User: The target is a thioesterase domain-containing protein from Inhella, possibly just one domain of it. Its binding site combines a strand, a loop and a helical stretch, and the binder is a nanobody.

Target sequence: MEHVELSIGHPKTGSPCECTVWIVSRHATQAGAEVTWHAKVREAGQAERELSLRHTELMSGAMLLPPEVLAKSLLTQSLS

Starting nanobody: QVQLVESGGGSVQAGGSLRLSCAASGNTSSILIMGWFRQAPGKEREGVAALLVANGEPYYADSVKGRFTVSLDNAKNTVYLQMNSLKPEDTALYYCAALALGDDSTPEDTTATLYWGQGTQVTVSA

Predicted starting complex, target first:
Amino acid sequence: MEHVELSIGHPKTGSPCECTVWIVSRHATQAGAEVTWHAKVREAGQAERELSLRHTELMSGAMLLPPEVLAKSLLTQSLS
Amino acid sequence: QVQLVESGGGSVQAGGSLRLSCAASGNTSSILIMGWFRQAPGKEREGVAALLVANGEPYYADSVKGRFTVSLDNAKNTVYLQMNSLKPEDTALYYCAALALGDDSTPEDTTATLYWGQGTQVTVSA
């Protein structure tokens, strides 16, 4: 299973978070596809967190954004 | 729920310019990404330009880089597409799109959904 490593600043505290994200499913819908990511978030002094990130995309193509930029945007919202 | 309304489409000659606008309403604070897609007859809908709402960082399809500029007016919740040096190949129905947090999002399970406008026609004649 392919993972992407990301570093983000926690949106509330500014503390660095080291994150691992990967796609766990992509399946067709009537409007395109639904993509589900799993994320593990490591922040110093905190227990590791596990999160799910879901979004839709067009069936026929990728979003203009690199997948990891999209995952990072969703992950940042999850921590907010 | 987010609603998107496009405007600014029309007909121009090759080399001309048009500016598209897309006003967002409803739960606009939930929007993460806004952008533009287009669909020409007989072709699949393709991404043209998009930006991250949080920091304004833009992304472009290779075919439009250097000619099109996407921008956002946060105060008006409106995204723009400035299209310069238009070519006949740019003829298409242009759709505004927004990726926004769904009503069912939780901290542990964040969901975002694409919302679409009605489309605005751009026709570029040789």

How do they meet?

Model: The nanobody's CDR3 pairs backbone to backbone with the target strand from Ser52 to Thr56. CDR1 and CDR2 rest against target Leu64, Leu65, Pro66, Val69 and Gln77. Numbering is sequential along each chain, not by an antibody scheme. All structures and binding effects here come from computational prediction, not laboratory measurement.

User: The starting design is our first reference. Its CDR2 Tyr59 lies against target Leu64, Leu65 and Pro66. What happens to affinity with p.Tyr59Leu?

Model: Predicted affinity falls sharply. No reliable bound structure emerges, but leucine may be too small to cover this nonpolar patch as the ring does.

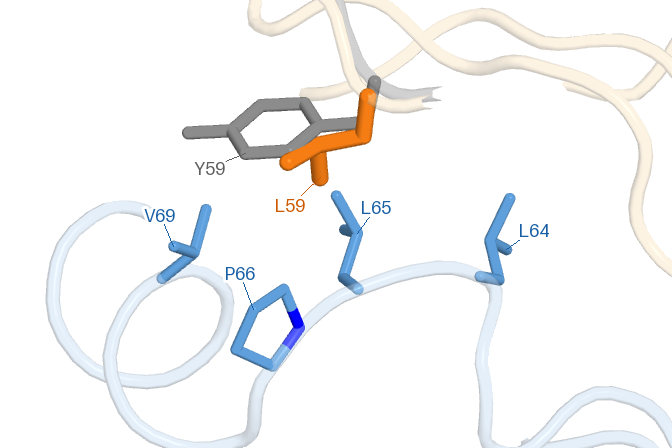
Binder p.Tyr59Leu near target Leu64, Leu65 and Pro66, with the old side chain gray, the new one orange and target residues blue. Each close-up shows one of several predicted models, with close polar atoms joined by dashes; the discussion ignores those that don't recur across predictions.

User: In CDR3, Asp109 touches target Ser52 and forms a salt bridge with Arg54, while Leu114 makes a backbone hydrogen bond to target Thr56. Is binding preserved, improved or reduced following p.Asp109Ser + p.Leu114Gln?

Model: Preserved, in the prediction. Ser109 only grazes the target, while Gln114 hydrogen-bonds to target Thr56 and the Ala31 backbone and touches Leu58. Either the salt bridge matters little or these contacts compensate. The reference stays.

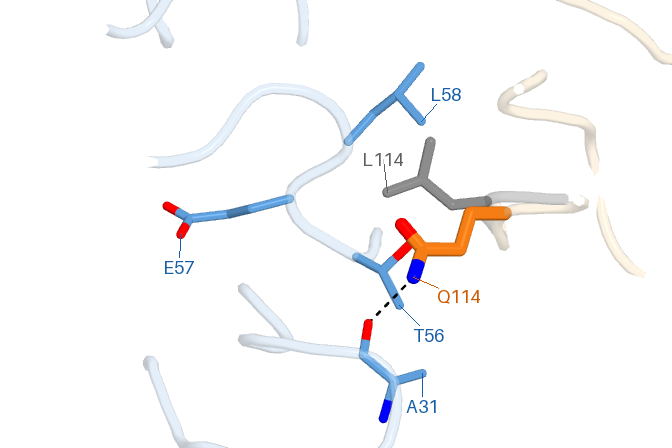
Binder p.Leu114Gln beside target Ala31, Thr56 and Leu58.

User: What happens to binding with p.Leu114Ala alone, at that same contact with target Thr56?

Model: Modelled binding stays about level. Alanine still rests on Thr56, suggesting that the leucine's bulk adds little.

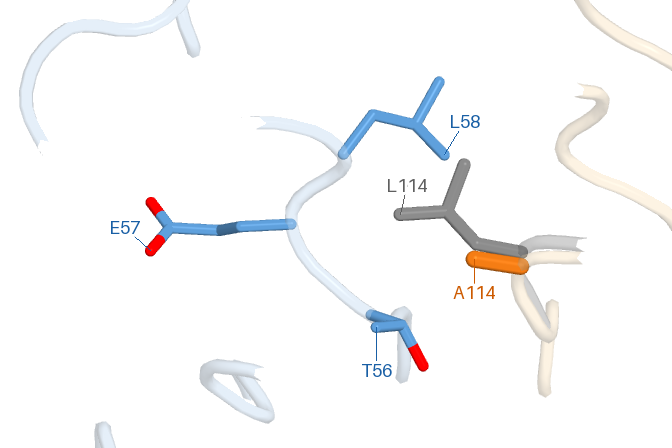
Binder p.Leu114Ala beside target Thr56 and Leu58.

User: How does affinity respond to p.Tyr59Asn + p.Asp109His, replacing the ring on the target's loop and the partner of its Arg54?

Model: Predicted affinity falls steeply, and the binder cannot be placed with confidence. Losing the ring could be enough, as with Leu59, but the two effects are not separated.

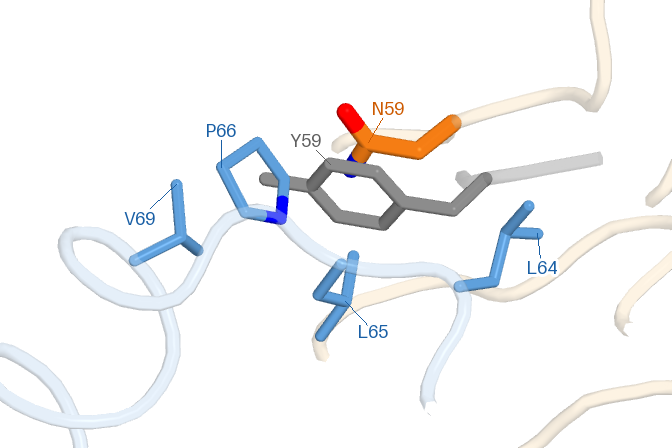
Binder p.Tyr59Asn near target Leu64, Leu65 and Pro66.

User: CDR3 Ala112 pairs through its backbone with target Arg54 and Thr56. Is binding preserved, improved or reduced following p.Ala112Phe?

Model: Improved, as computed, making this the new reference. Phe112 keeps the Arg54 pairing and reaches target Leu53, His55, Leu74 and Gln77, probably filling space between strand and helix. Binder Tyr59 also gains target Val69, and binder Thr110 settles against Ser78 as Pro107 loses its hydrogen bond there.

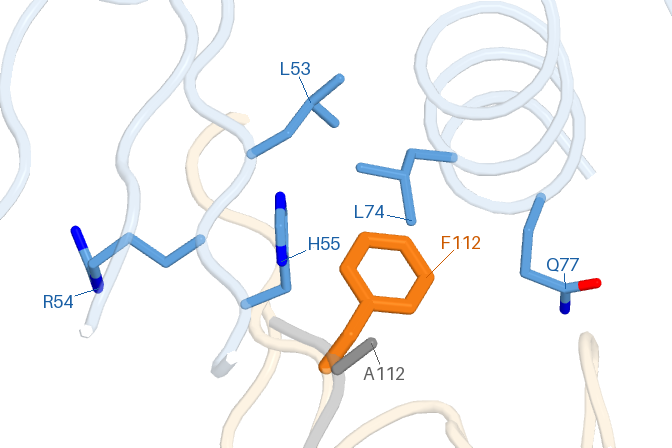
Binder p.Ala112Phe among target Leu53, His55, Leu74 and Gln77.

User: CDR2 Leu52 now touches target Val69, and Asp109 still pairs with target Arg54. What happens with p.Leu52Gln + p.Asp109Tyr?

Model: Binding is predicted to deteriorate. Gln52 still meets Val69, and Tyr109 lies against target Ser52 and Arg54 without a salt bridge. A polar amide may suit Val69 poorly, though either substitution could be responsible.

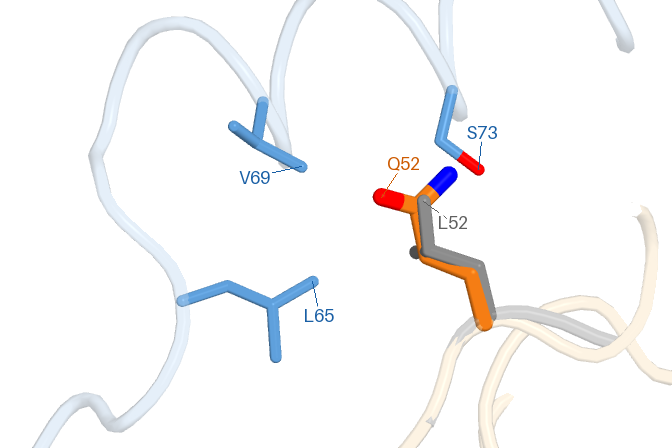
Binder p.Leu52Gln near target Leu65, Val69 and Ser73.

User: What happens to affinity when p.Asp109Asn alone removes the charge facing target Arg54?

Model: Computed affinity holds steady. Asn109 only brushes target Ser52, while binder Thr111 comes against Arg54. This salt bridge appears dispensable. The reference keeps Asp109.

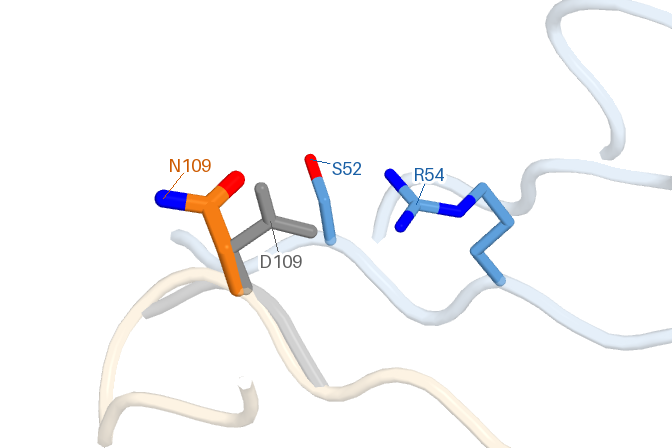
Binder p.Asp109Asn beside target Ser52 and Arg54.

User: Phe112 contacts target Leu53, His55, Leu74 and Gln77. Is binding preserved, improved or reduced following p.Phe112Val?

Model: Greatly reduced, in the prediction. Valine keeps the backbone pairing but, of those four, touches only His55, so it is probably too short. New contacts, including a salt bridge from binder Asp104 to target Arg54, do not compensate.

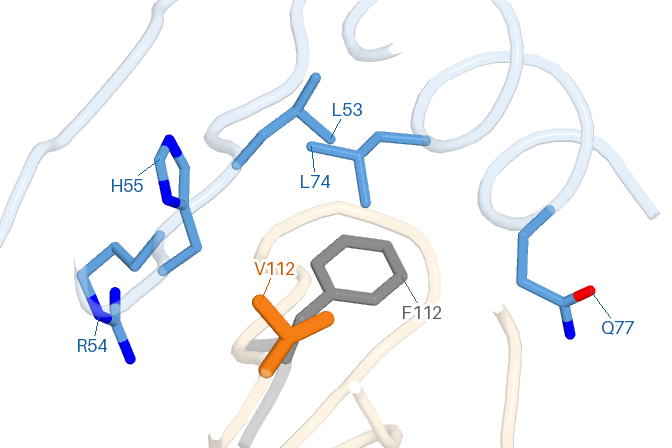
Binder p.Phe112Val near target Leu53, His55, Leu74 and Gln77.

User: And with p.Phe112Leu, at the same spot between strand and helix?

Model: Modelled binding deteriorates severely, with no dependable placement of the binder. Being nonpolar seems insufficient here, and the ring's size and flatness may matter.

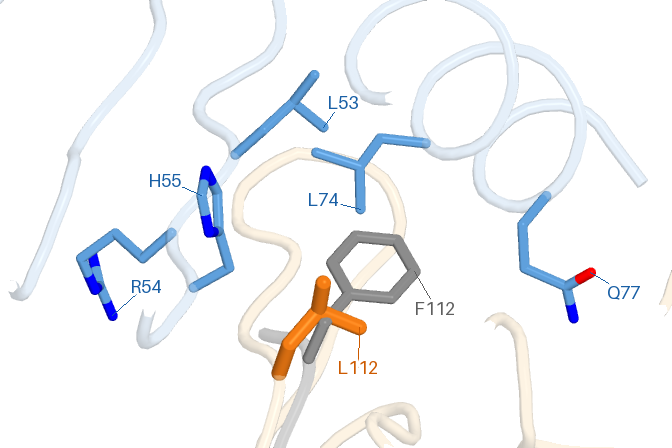
Binder p.Phe112Leu near target Leu53, His55, Leu74 and Gln77.

User: What happens to affinity when p.Leu52Phe changes the binder's contact with target Val69?

Model: Predicted affinity falls. Phe52 touches target Val69 and Ser73, but binder Ile33 loses target Leu65 and binder Tyr59 loses Leu64. The ring may crowd its neighbors off the loop.

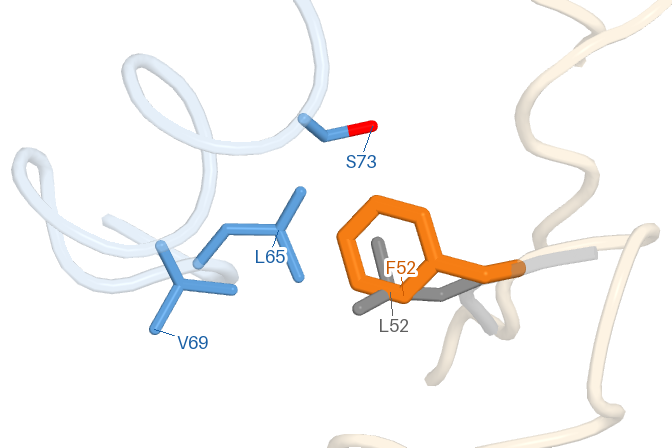
Binder p.Leu52Phe near target Leu65, Val69 and Ser73.

User: CDR3 Thr110 pairs with the backbone of target Ser52 and Arg54, and touches and hydrogen-bonds to Ser78. Is binding preserved, improved or reduced following p.Thr110Ile?

Model: Improved, as modelled, and this becomes the reference. Ile110 keeps the pairing and nestles against target Leu51, Leu53 and Ser78, while Phe112 gives up Leu53. Covering the leucines probably outweighs the lost hydrogen bond.

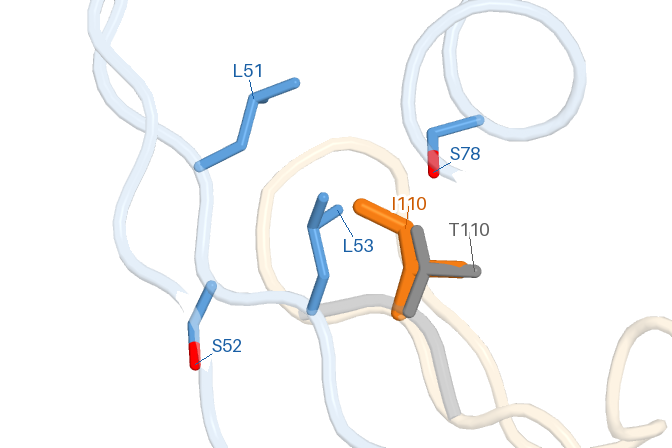
Binder p.Thr110Ile among target Leu51, Leu53 and Ser78.

User: CDR1 Ile33 rests on target Leu65, and CDR3 Thr111 grazes target Arg54. What happens to binding with p.Ile33Val + p.Thr111Ile?

Model: It is predicted to deteriorate greatly. Val33 still touches Leu65 and Ile111 lies against Arg54, although Ile110 loses target Leu51. These small shifts do not explain so large a drop or show which substitution causes it.

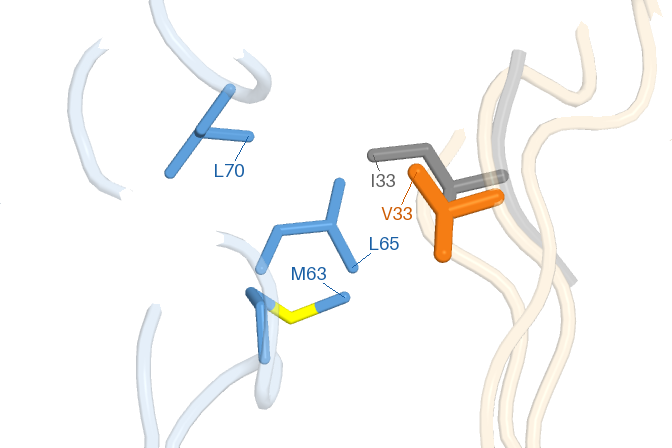
Binder p.Ile33Val near target Met63, Leu65 and Leu70.

User: Tyr59 now covers target Leu64, Leu65, Pro66 and Val69. What happens to affinity with p.Tyr59Asp?

Model: Computed affinity falls sharply. Asp59 touches Leu64 and hydrogen-bonds to the Leu65 backbone, but loses Pro66 and Val69. Like leucine and asparagine, it lacks the broad ring this patch seems to need.

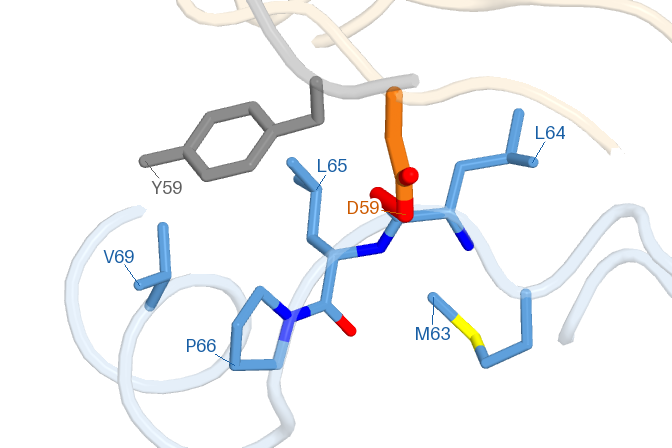
Binder p.Tyr59Asp near target Leu64, Leu65, Pro66 and Val69.

User: Binder Thr111 and Leu114 make only glancing contact with target Arg54 and Thr56, respectively. Is binding preserved, improved or reduced following p.Thr111Asp + p.Leu114Asn?

Model: Improved, in the prediction, and both substitutions enter the reference. Asp111 lies against Arg54 and forms a salt bridge with it. Asn114 hydrogen-bonds to the Thr56 backbone and touches target Leu58. Both plausibly help anchor CDR3, but their shares are unknown.

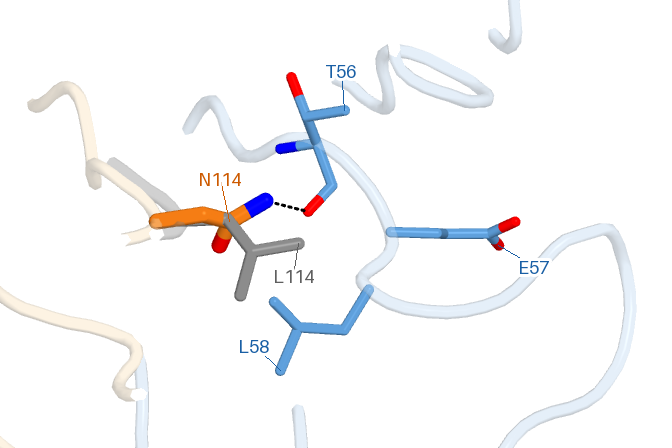
Binder p.Leu114Asn beside target Thr56 and Leu58.

User: What happens when p.Asn114Val replaces that contact with target Thr56 and Leu58?

Model: Modelled binding deteriorates. Valine touches Thr56 but loses the hydrogen bond and Leu58. Asparagine's contacts therefore seem useful in this setting, although glutamine's similar ones brought no net gain alongside Ser109.

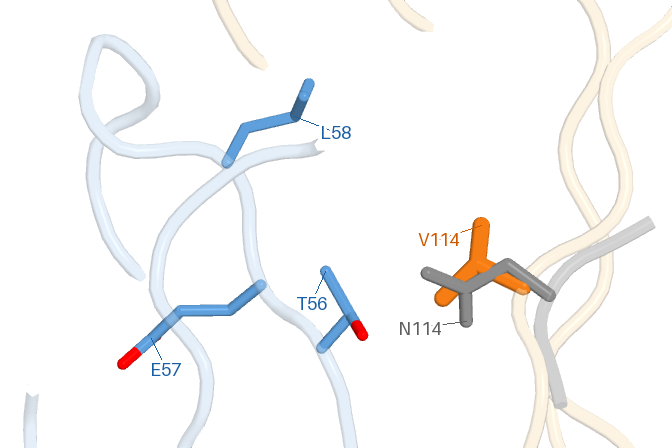
Binder p.Asn114Val beside target Thr56 and Leu58.

User: CDR1 Ser29 makes a backbone hydrogen bond to target Gln77. What happens to affinity with p.Ser29Ala?

Model: Predicted affinity holds steady. Ala29 only skims Gln77, so this contact appears to contribute little. The reference keeps serine.

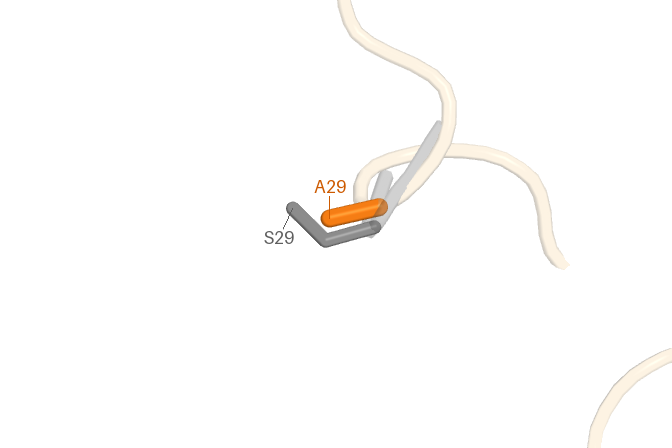
Binder p.Ser29Ala, with no target residue close enough to be drawn.

User: Phe112 currently sits against target His55, Leu74 and Gln77. Is binding preserved, improved or reduced following p.Phe112His?

Model: Greatly reduced, as computed. Histidine keeps the backbone pairing, touches His55 and Leu74 and hydrogen-bonds to Gln77, while binder Leu52 loses target Val69. Together with valine and leucine, this suggests a need for a ring that is both large and nonpolar.

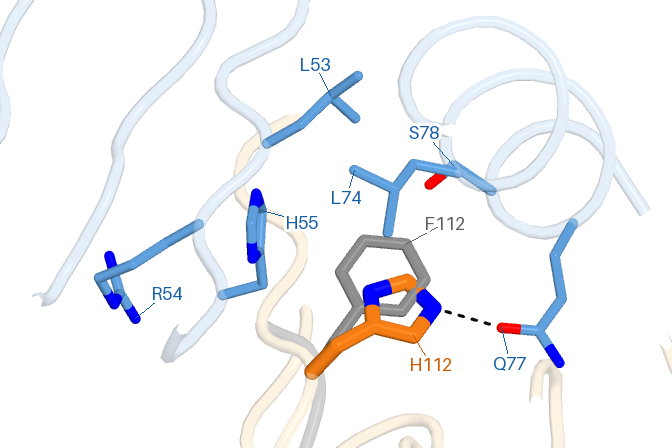
Binder p.Phe112His near target His55, Leu74 and Gln77.

User: CDR3 Glu108 pairs with the backbone of target Ser52. What happens to binding with p.Glu108Gln?

Model: It is expected to stay level. Gln108 makes the same backbone bond, which presumably needs no side-chain charge. The reference is unchanged.

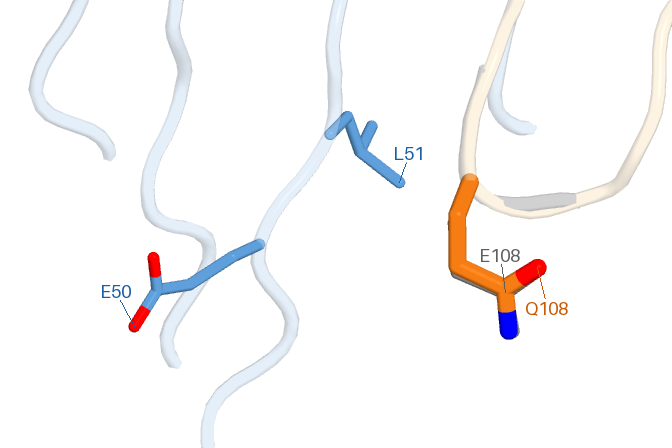
Binder p.Glu108Gln near target Glu50 and Leu51.

User: Binder Leu52 rests on target Val69. What happens to affinity with p.Leu52Val?

Model: Modelled affinity holds steady. Val52 only lightly touches target Leu65, Val69 and Ser73, so this position seems to tolerate shrinking better than added bulk. The reference keeps leucine.

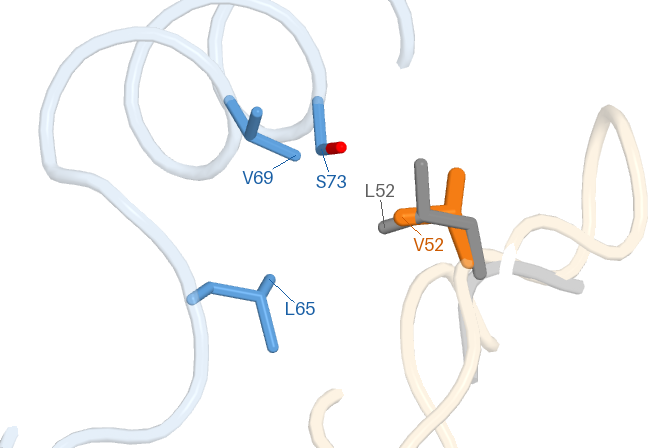
Binder p.Leu52Val near target Leu65, Val69 and Ser73.

User: Which design is best overall?

Model: The one carrying p.Thr110Ile + p.Thr111Asp + p.Ala112Phe + p.Leu114Asn, all in CDR3. It is predicted to bind far better than the starting nanobody, with moderate confidence in the modelled interface.

Final sequence: QVQLVESGGGSVQAGGSLRLSCAASGNTSSILIMGWFRQAPGKEREGVAALLVANGEPYYADSVKGRFTVSLDNAKNTVYLQMNSLKPEDTALYYCAALALGDDSTPEDIDFTNYWGQGTQVTVSA

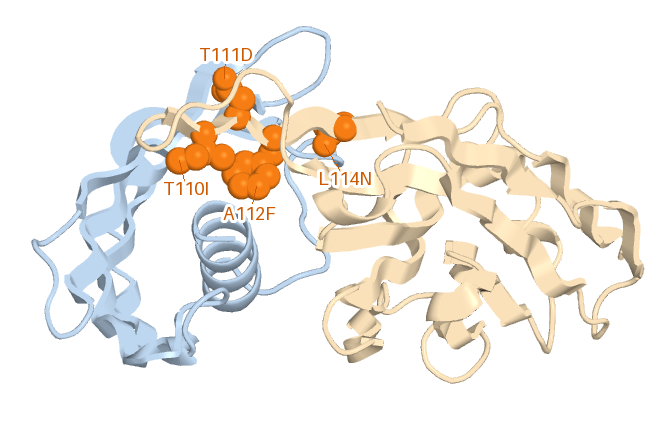
The final complex, with the target pale blue, the binder pale orange and side chains that differ from the start as orange spheres.

User: What does this target want from a binder?

Model: The predictions favor a CDR3 that pairs with the target strand at Ser52 and Arg54 and adds well-fitted nonpolar side chains: isoleucine at binder position 110 against target Leu51 and Leu53, and phenylalanine at 112 against target His55, Leu74 and Gln77. They also favor binder Asp111 and Asn114 as a pair, facing target Arg54 and the Thr56 backbone. In CDR2, they favor tyrosine at 59 across target Leu64, Leu65, Pro66 and Val69, with leucine or valine at 52.

Binder positions 29, 108 and 109 tolerate conservative substitutions. The models argue against smaller side chains at 59, valine, leucine or histidine at 112, phenylalanine at 52 and valine in place of Asn114. They also disfavor Val33 with Ile111, and Gln52 with Tyr109, judged only as pairs. At 59 and 112, a new hydrogen bond does not appear to make up for the loss of a well-fitted ring.